User: The target is bacterial tRNA 5-carboxymethoxyuridine methyltransferase.

Target sequence: MNFDKYAKEWDNEARINRASLIVEEIKKAIPLDKSYSAMEFGCGTGLISFNLQNEFKRITLVDASEGMIEVVNSKINRYKVDNMKAKKLDIFKEPLKEKYDVIYTSMVLHHIEDTKKIVKIFYDYLNEGGYLCIVDLNTEDGSFHASEKDFHGHNGFDQEEFKKILMSTGFKKTESKTFFEDKKNMAGKDIEYSLFILKGEK

Starting nanobody, numbered sequentially rather than by an antibody scheme: EVQLVESGGGLVQAGESLRLSCAASGSIYGIRSMGWYRQPPGKQREGVAAIFADDTTLYAESVKGRFAISKANAKNTVYLQMNSLRPEDTAVYYCKVVGVFKIYWGQGTQVTVSS

Folding the sequences together gives this model.
């Protein structure tokens, strides 16, 4: 049997499955309210938001990559999702034109060099009483991205330090936990990693 | 909410046949593949057969030539024809559907093959 032809499909399944676990944790962490407008920062191909589409009134998916936005738009049209829109945006260079009740971001912030700045931007784009929800890597030794040239981000985050950033920005009721642990094989060596979820309220 | 419902399990004698079916209780948009897994008593779940959107099929070596996977796209249904059953085929059989956004699992159906 030629499983090697479908190795890319196996990698896709792992990514889809992880996205489902992330979605379940987001649902536990923040109020799900159909009157809420939400924004996903760094949406990639949209897996998180497509699994949350029925939970909010509207979802704006934001990514700096034109290619990612094209993929998301194709999916929105193909599957006739009427409460989601995708927007190519570099949030550091141009403002969002509206505020949101919920902002969530998954597996993106470790690519952003200035953590304090991005958290302030999220704070400013939340309505009063709004929620920020972050899913990302706990601190690791750099092996997770060892094959990536030009990686200029973080090797994960310390949850207590990240909570201090949220509090100093003005967020309250900050809570976090590790919810996922796994191994990733890198050059014949298993590299352990884990994900946390962190929430704050404006 | 989509649920996968398996049917067709039961108790049979070695050498007999069973046909499992699995139907979605709602729409799964953008199906990439459908398949069957099984968990023998005291063992980990293992792949049995898969069928992809292009009708390509894959089989575990232990079932090749005896089992046949098929689908009915209009019904979002996948089938497993199990011929020449052996006691080692005894397991809970699970349906799996891989959608573009989510992976769905059935709750399982027991197949018991007595000698």
């Amino acid at each position: 049997m030629n499983f090697d032809k479908y190795a890319k499909e196996w990698d896709n399944e792992a990514r889809i499955n992880r996205a489902s676990l992330i979605v379940e944790e987001i649902k536990k962490a923040i109020p799900l309210d159909k009157s809420y407008s939400a924004m996903e920062f760094g949406c990639g191909t949209g897996l998180i938001s497509f699994n949350l589409q029925n939970e909010f009134k509207r979802i704006t998916l934001v990514d700096a990559s034109e290619g990612m936005i094209e993929v998301v738009n194709s999916k929105i049209n193909r599957y006739k999702v009427d409460n989601m829109k995708a927007k190519k945006l570099d949030i550091f260079k141009e403002p969002l034109k509206e505020k949101y009740d919920v902002i969530y971001t998954s597996m993106v912030l470790h690519h952003i060099e200035d953590t304090k700045k991005i958290v302030k931007i999220f704070y400013d784009y939340l309505n009063e009483g709004g929620y920020l929800c972050i899913v990302d890597l706990n601190t690791e030794d750099g092996s997770f991205h060892a094959s990536e040239k030009d990686f200029h981000g973080h090797n994960g985050f310390d949850q207590e330090e990240f909570k201090k950033i949220l509090m100093s920005t003005g967020f309250k009721k900050t809570e976090s936990k590790t919810f996922f642990e796994d191994k990733k094989n890198m050059a014949g060596k298993d590299i352990e990693y884990s994900l946390f979820i962190l929430k704050g309220e404006k | 909410e989509v649920q996968l419902v398996e049917s067709g399990g039961g108790l049979v004698q070695a050498g007999e046949s069973l046909r499992l079916s699995c139907a979605a209780s709602g729409s799964i948009y953008g199906i990439r593949s459908m398949g069957w897994y099984r968990q023998p008593p005291g063992k980990q779940r293992e792949g049995v057969a898969a069928i992809f959107a292009d009708d390509t099929t894959l089989y575990a070596e232990s079932v090749k030539g005896r089992f046949a996977i098929s689908k009915a796209n209009a019904k979002n249904t996948v089938y497993l024809q199990m011929n020449s059953l052996r006691p080692e085929d005894t397991a809970v059989y699970y349906c799996k559907v891989v959608g573009v956004f989510k992976i769905y699992w059935g709750q399982g159906t027991q197949v018991t093959v007595s000698s």

Model: Every structure and every effect of a change described here is computed, not measured.

User: If we change the binder's tyrosine 29 to arginine, leucine 58 to arginine and phenylalanine 101 to isoleucine, do we lose affinity?

Model: Yes, predicted affinity falls. Arg29 and Arg58 gain hydrogen bonds to the target's Gln53 and Tyr6, respectively, but position 58 loses its packing against target Met1 and Phe3. In CDR3, the smaller Ile101 keeps target Phe50 and Tyr79 but gives up Leu47 and Lys75. The lost packing may outweigh the new bonds, and the starting design stays.

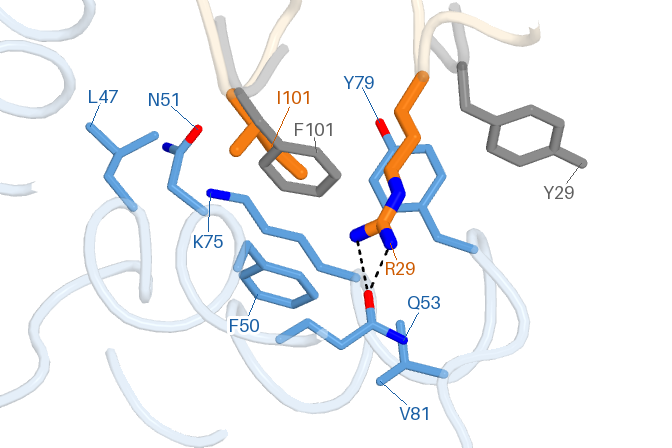
Phenylalanine 101 to isoleucine and tyrosine 29 to arginine, with old side chains gray, new ones orange and target residues, including Phe50, Gln53 and Tyr79, blue. These views use one predicted model apiece and draw its polar contacts as dashes; some don't hold up in repeat predictions, and the text doesn't count them.

User: True or false: changing tyrosine 29 to lysine, phenylalanine 101 to tryptophan and lysine 102 to alanine affects binding very little.

Model: False; predicted binding improves. Lys29 in CDR1 still lies against target Tyr79 and adds a hydrogen bond to its backbone. Trp101 keeps an aromatic ring against target Phe50 and Tyr79, along with the backbone hydrogen bond to Asn51, while Ala102 replaces a lysine that only grazed the target. No single change can take the credit, and all three carry forward.

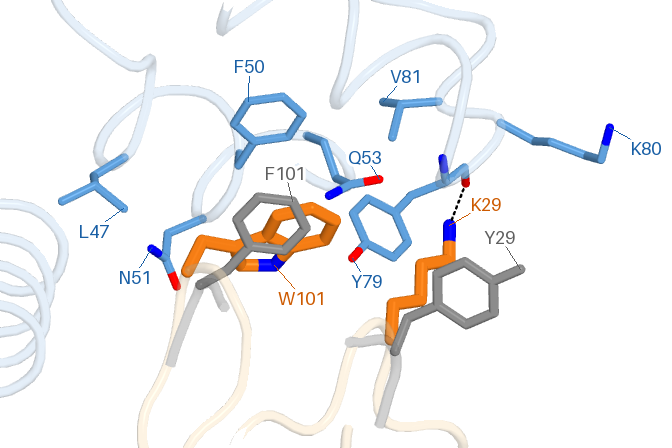
Phenylalanine 101 to tryptophan and tyrosine 29 to lysine, beside target Phe50, Asn51 and Tyr79.

User: With aspartate 54 to asparagine, leucine 58 to glutamate and valine 100 to tryptophan, is the complex more or less stable?

Model: Much less stable than with the best design so far, in the prediction. No reliable pose emerges, so only the old contacts offer clues. Asn54 lacks the charge for the salt bridge with target Lys5, Glu58 puts a charge where leucine met target Met1 and Tyr6, and Trp100 may crowd target Lys75 and Tyr79.

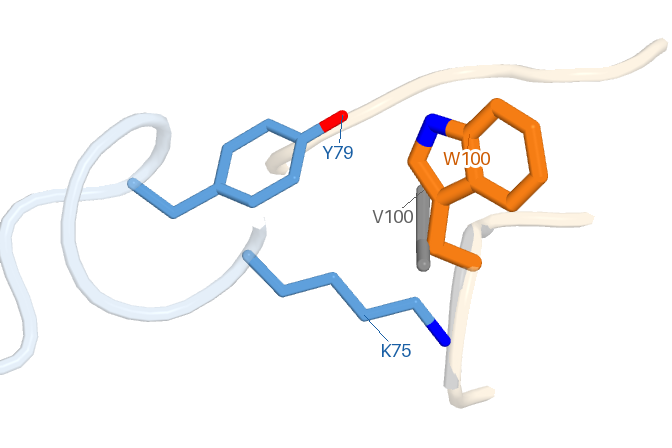
Valine 100 to tryptophan, beside target Lys75 and Tyr79.

User: Is complex formation favoured or disfavoured by phenylalanine 52 to leucine, aspartate 54 to arginine and isoleucine 103 to valine?

Model: It is predicted to be strongly disfavoured, and the binder cannot be placed with confidence. Arg54 may repel target Lys5, the aspartate's former partner. The smaller side chains could also weaken the packing of position 52 on target Tyr6 and of position 103 on target Glu13 and Ile16.

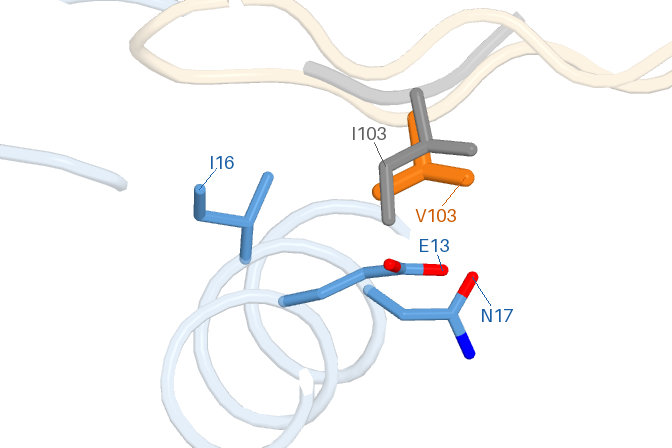
Isoleucine 103 to valine, near target Glu13, Ile16 and Asn17.

User: Does the binder stick better with lysine 29 to histidine, arginine 32 to glycine, phenylalanine 52 to tryptophan and threonine 57 to valine?

Model: No, modelled binding is worse. His29 loses the hydrogen bond to the backbone of target Tyr79, and Gly32 gives up a salt bridge with target Glu9 and packing on Asn12. Trp52 gains packing and a hydrogen bond with that glutamate, apparently too little to compensate. Position 57 loses only a faint contact with target Met1.

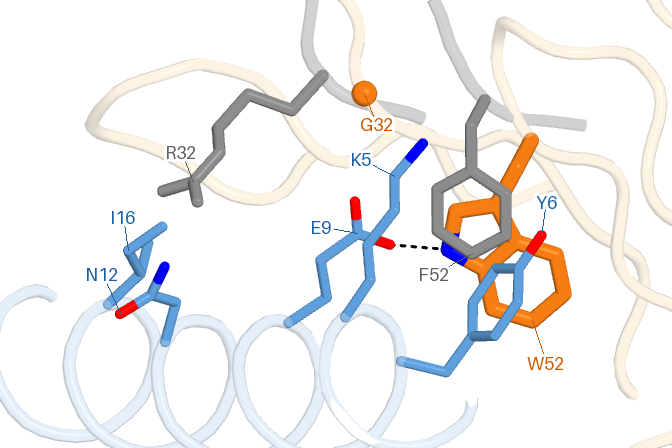
Phenylalanine 52 to tryptophan and arginine 32 to glycine, with target Tyr6, Glu9 and Asn12.

User: If we change phenylalanine 52 to leucine, glycine 99 to aspartate and isoleucine 103 to valine, do we lose affinity?

Model: Yes, predicted affinity falls sharply, leaving no dependable pose. Two packing side chains shrink again, and Asp99 brings a charge to where glycine brushed the target's hydrophobic Ile16. Either could hurt.

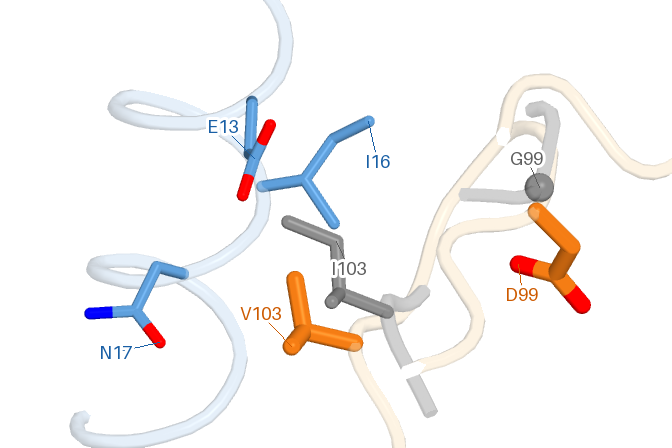
Isoleucine 103 to valine and glycine 99 to aspartate, near target Glu13, Ile16 and Asn17.

User: True or false: glycine 30 to arginine, aspartate 54 to asparagine, leucine 58 to tyrosine and isoleucine 103 to valine make little difference.

Model: False; computed binding deteriorates greatly, and the binder's position is uncertain. The charge that paired with target Lys5 is gone, while larger side chains must fit near target Tyr79, Met1 and Tyr6. Val103 keeps appearing in poor variants, but never alone, so its own cost is unknown.

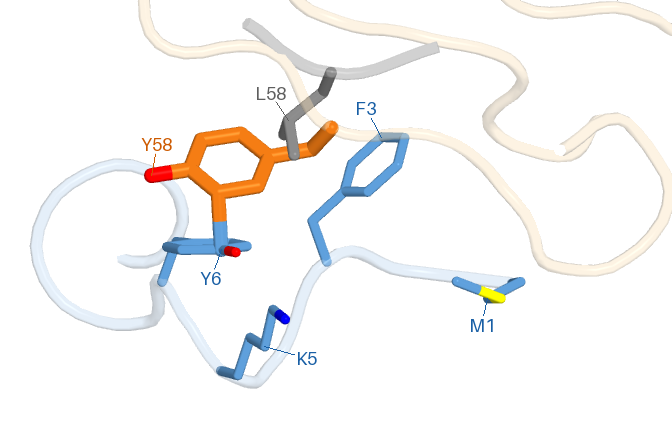
Leucine 58 to tyrosine, near target Met1, Phe3 and Tyr6.

User: Would glycine 30 to tyrosine, phenylalanine 52 to histidine and alanine 102 to methionine make the complex more or less stable?

Model: Far less stable, by prediction, with no trustworthy pose. The more polar histidine may replace phenylalanine poorly against target Tyr6. Positions 30 and 102 only skimmed the target, so their old contacts explain little.

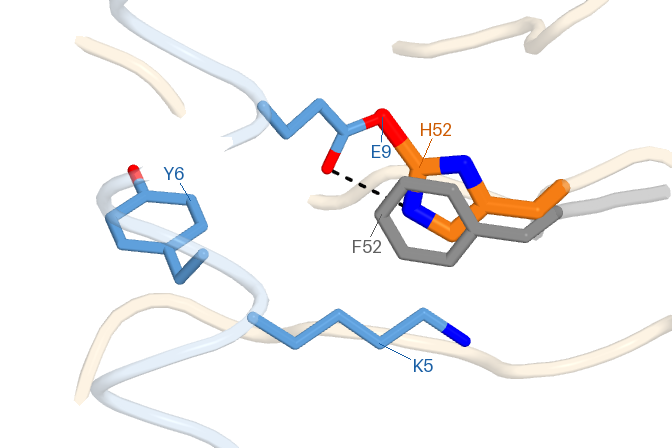
Phenylalanine 52 to histidine, beside target Lys5, Tyr6 and Glu9.

User: Is complex formation favoured or disfavoured by glycine 99 to tyrosine, valine 100 to isoleucine and tryptophan 101 to tyrosine?

Model: Heavily disfavoured, according to the prediction, which finds no convincing arrangement. This stretch of CDR3 rested on target Phe50, Lys75 and Tyr79 and bonded through its backbone to Asn51. Replacing a flexible glycine and reshaping the next two residues may distort the loop.

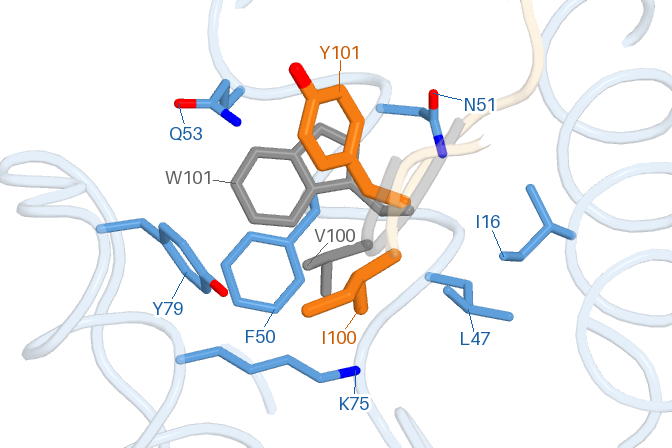
Tryptophan 101 to tyrosine and valine 100 to isoleucine, laid onto the earlier design's pose beside target Phe50, Asn51 and Tyr79.

User: Does the binder stick better with serine 33 to lysine, threonine 56 to glycine and valine 100 to alanine?

Model: Yes, predicted binding improves. Ser33 in CDR1 hardly reached target Glu13, whereas the long, positive lysine forms a salt bridge with it, a plausible source of the gain. Gly56 only brushes target Tyr6, but the binder's nearby Asp54 now packs against that tyrosine and hydrogen-bonds to it. Ala100 keeps target Tyr79 while releasing Lys75. These changes join the best design so far.

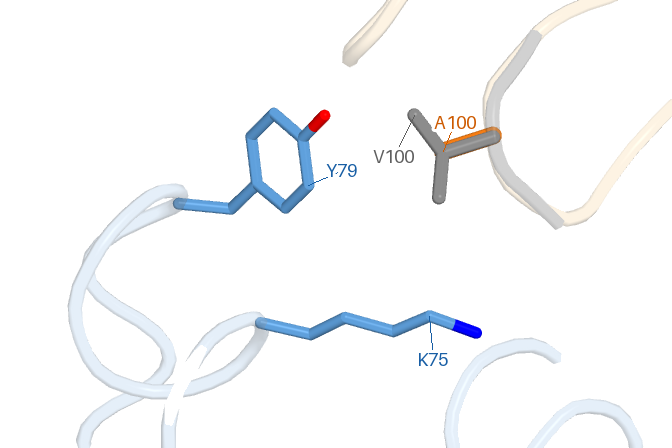
Valine 100 to alanine, beside target Lys75 and Tyr79.

User: If we change glycine 30 to tyrosine, lysine 33 to glutamate and leucine 58 to methionine, do we lose affinity?

Model: Yes, computed affinity drops steeply. Glu33 puts a negative charge next to target Glu13, probably turning attraction into repulsion. The binder shifts, its Phe52 leaving target Glu9 and its Asp54 leaving target Tyr6, although Tyr30 settles against target Tyr79 and Met58 retains target Phe3.

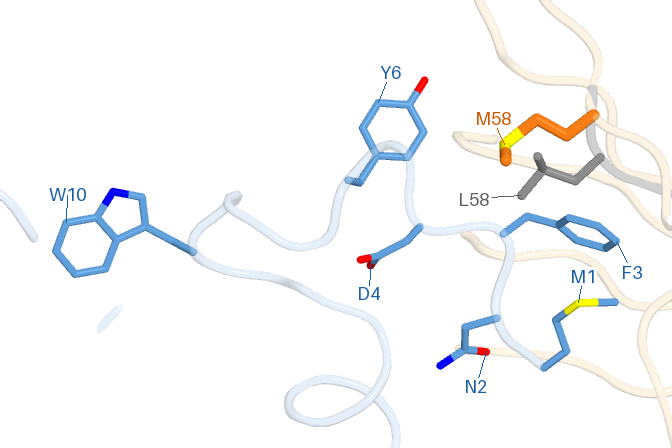
Leucine 58 to methionine, near target Phe3, Tyr6 and Trp10.

User: True or false: glycine 30 to valine, lysine 33 to leucine, leucine 58 to proline and isoleucine 103 to serine hardly alter binding.

Model: False; predicted binding is far weaker, and no pose is reliable. Leu33 cannot form the salt bridge with target Glu13, and Ser103 offers little hydrophobic surface to target Ile16. Proline might also strain the backbone where leucine met target Phe3.

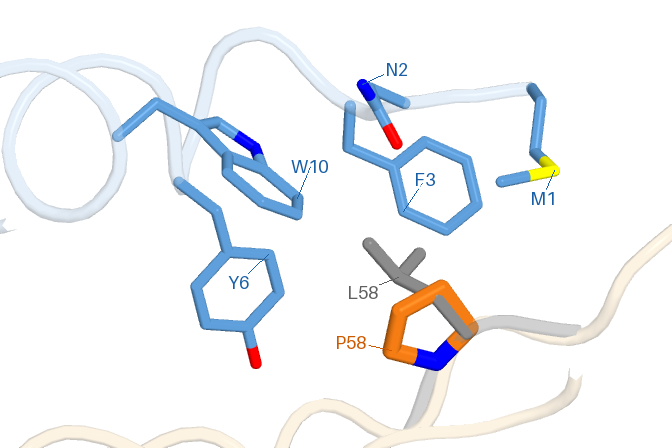
Leucine 58 to proline, laid onto the earlier design's pose near target Phe3, Tyr6 and Trp10.

User: With glycine 56 to alanine, glycine 99 to proline and isoleucine 103 to tyrosine, is the complex more or less stable?

Model: It is expected to be much less stable. Without a well-defined pose the reasons are tentative: proline may restrict a CDR3 bend that glycine allows, and tyrosine may be too bulky against target Ile16 and Asn17.

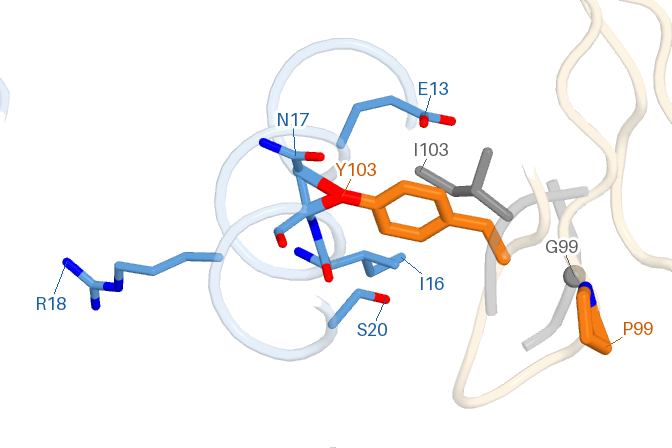
Isoleucine 103 to tyrosine and glycine 99 to proline, near target Glu13, Ile16 and Asn17.

User: Is complex formation favoured or disfavoured by phenylalanine 52 to tyrosine, leucine 58 to asparagine and tryptophan 101 to valine?

Model: Strongly disfavoured, as modelled. Val101 keeps the backbone hydrogen bond to target Asn51 and touches Leu47 and Phe50, but no longer reaches Tyr79. In CDR2, positions 52 and 54 both lose target Tyr6, and Asn58 trades target Phe3 for Met1. Losing hold of these aromatic residues is a likely explanation.

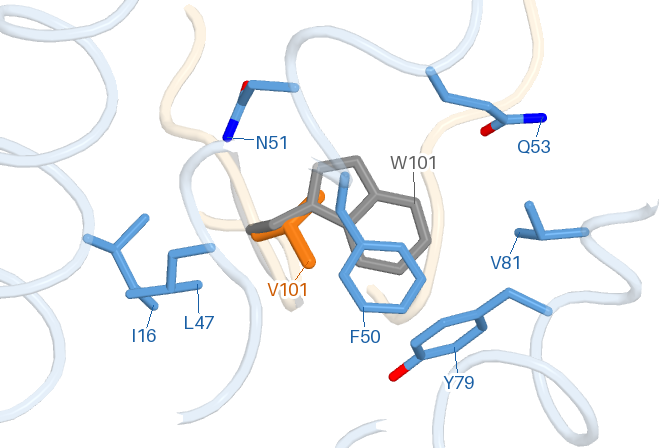
Tryptophan 101 to valine, among target Leu47, Phe50, Asn51 and Tyr79.

User: Does the binder stick better with arginine 32 to proline, alanine 50 to histidine, leucine 58 to glycine and isoleucine 103 to leucine?

Model: Yes, predicted binding improves. His50 lies against target Trp10, where alanine made no lasting contact. Leu103 adds target Glu13 to its contacts with Ile16 and Asn17, and the binder's Trp101 now reaches target Leu47. This new packing seems to outweigh the losses, which include Arg32's salt bridge to target Glu9, Leu58's contact with target Phe3 and Lys29's packing on target Tyr79. All four changes are kept.

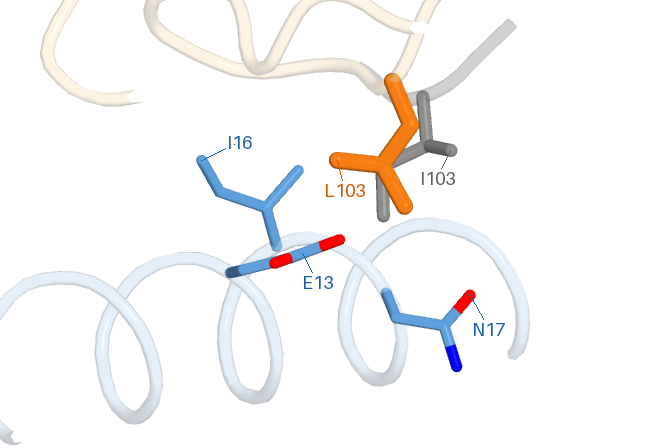
Isoleucine 103 to leucine, beside target Glu13, Ile16 and Asn17.

User: If we change histidine 50 to isoleucine, threonine 57 to glutamine, valine 98 to leucine and leucine 103 to tyrosine, do we lose affinity?

Model: Yes, predicted affinity falls a long way, and the pose becomes uncertain. Ile50 removes the ring that met target Trp10, while Leu98 and Tyr103 may overfill the space around target Glu13. Thr57 had no persistent contact to lose.

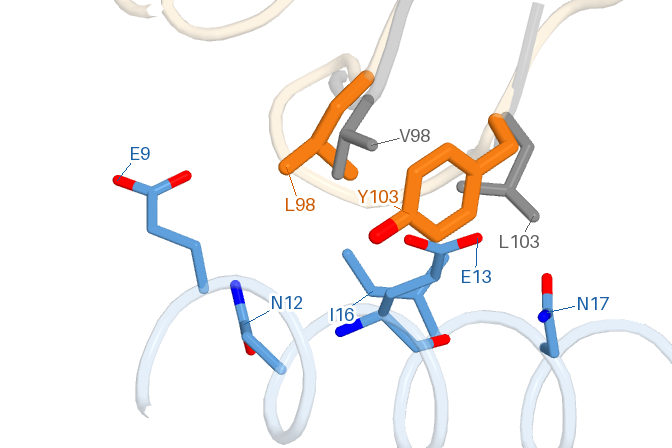
Leucine 103 to tyrosine and valine 98 to leucine, near target Glu13, Ile16 and Asn17.

User: Which design is best overall?

Model: The one that introduces His50. It carries Lys29, Pro32, Lys33, His50, Gly56, Gly58, Ala100, Trp101, Ala102 and Leu103, and is predicted to bind far better than the start, with moderate confidence in its interface.

Final sequence: EVQLVESGGGLVQAGESLRLSCAASGSIKGIPKMGWYRQPPGKQREGVAHIFADDGTGYAESVKGRFAISKANAKNTVYLQMNSLRPEDTAVYYCKVVGAWALYWGQGTQVTVSS

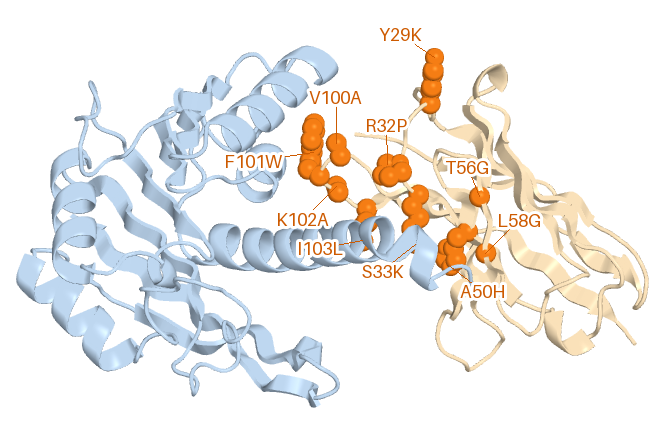
The whole final complex, with the target pale blue, the binder pale orange and side chains that differ from the start as orange spheres.

User: What does this target want from a binder?

Model: The predictions favour positive charge from binder Lys33 and Lys96 at target Glu13, with medium-sized aliphatic side chains, Val98 and Leu103, against the same helix. In CDR2 they favour rings, His50 on target Trp10 and Phe52 on target Tyr6 and Glu9, plus Asp54 hydrogen-bonding to that tyrosine. A large aromatic at binder position 101 covers target Leu47, Phe50 and Tyr79 while its backbone bonds to Asn51, and a small residue suffices at 100.

They argue against a negative charge at binder position 33, a smaller side chain at 101, valine, serine or tyrosine at 103, and replacing Gly30, Phe52, Asp54 or Gly99. Every variant combines several changes, so each preference remains an inference.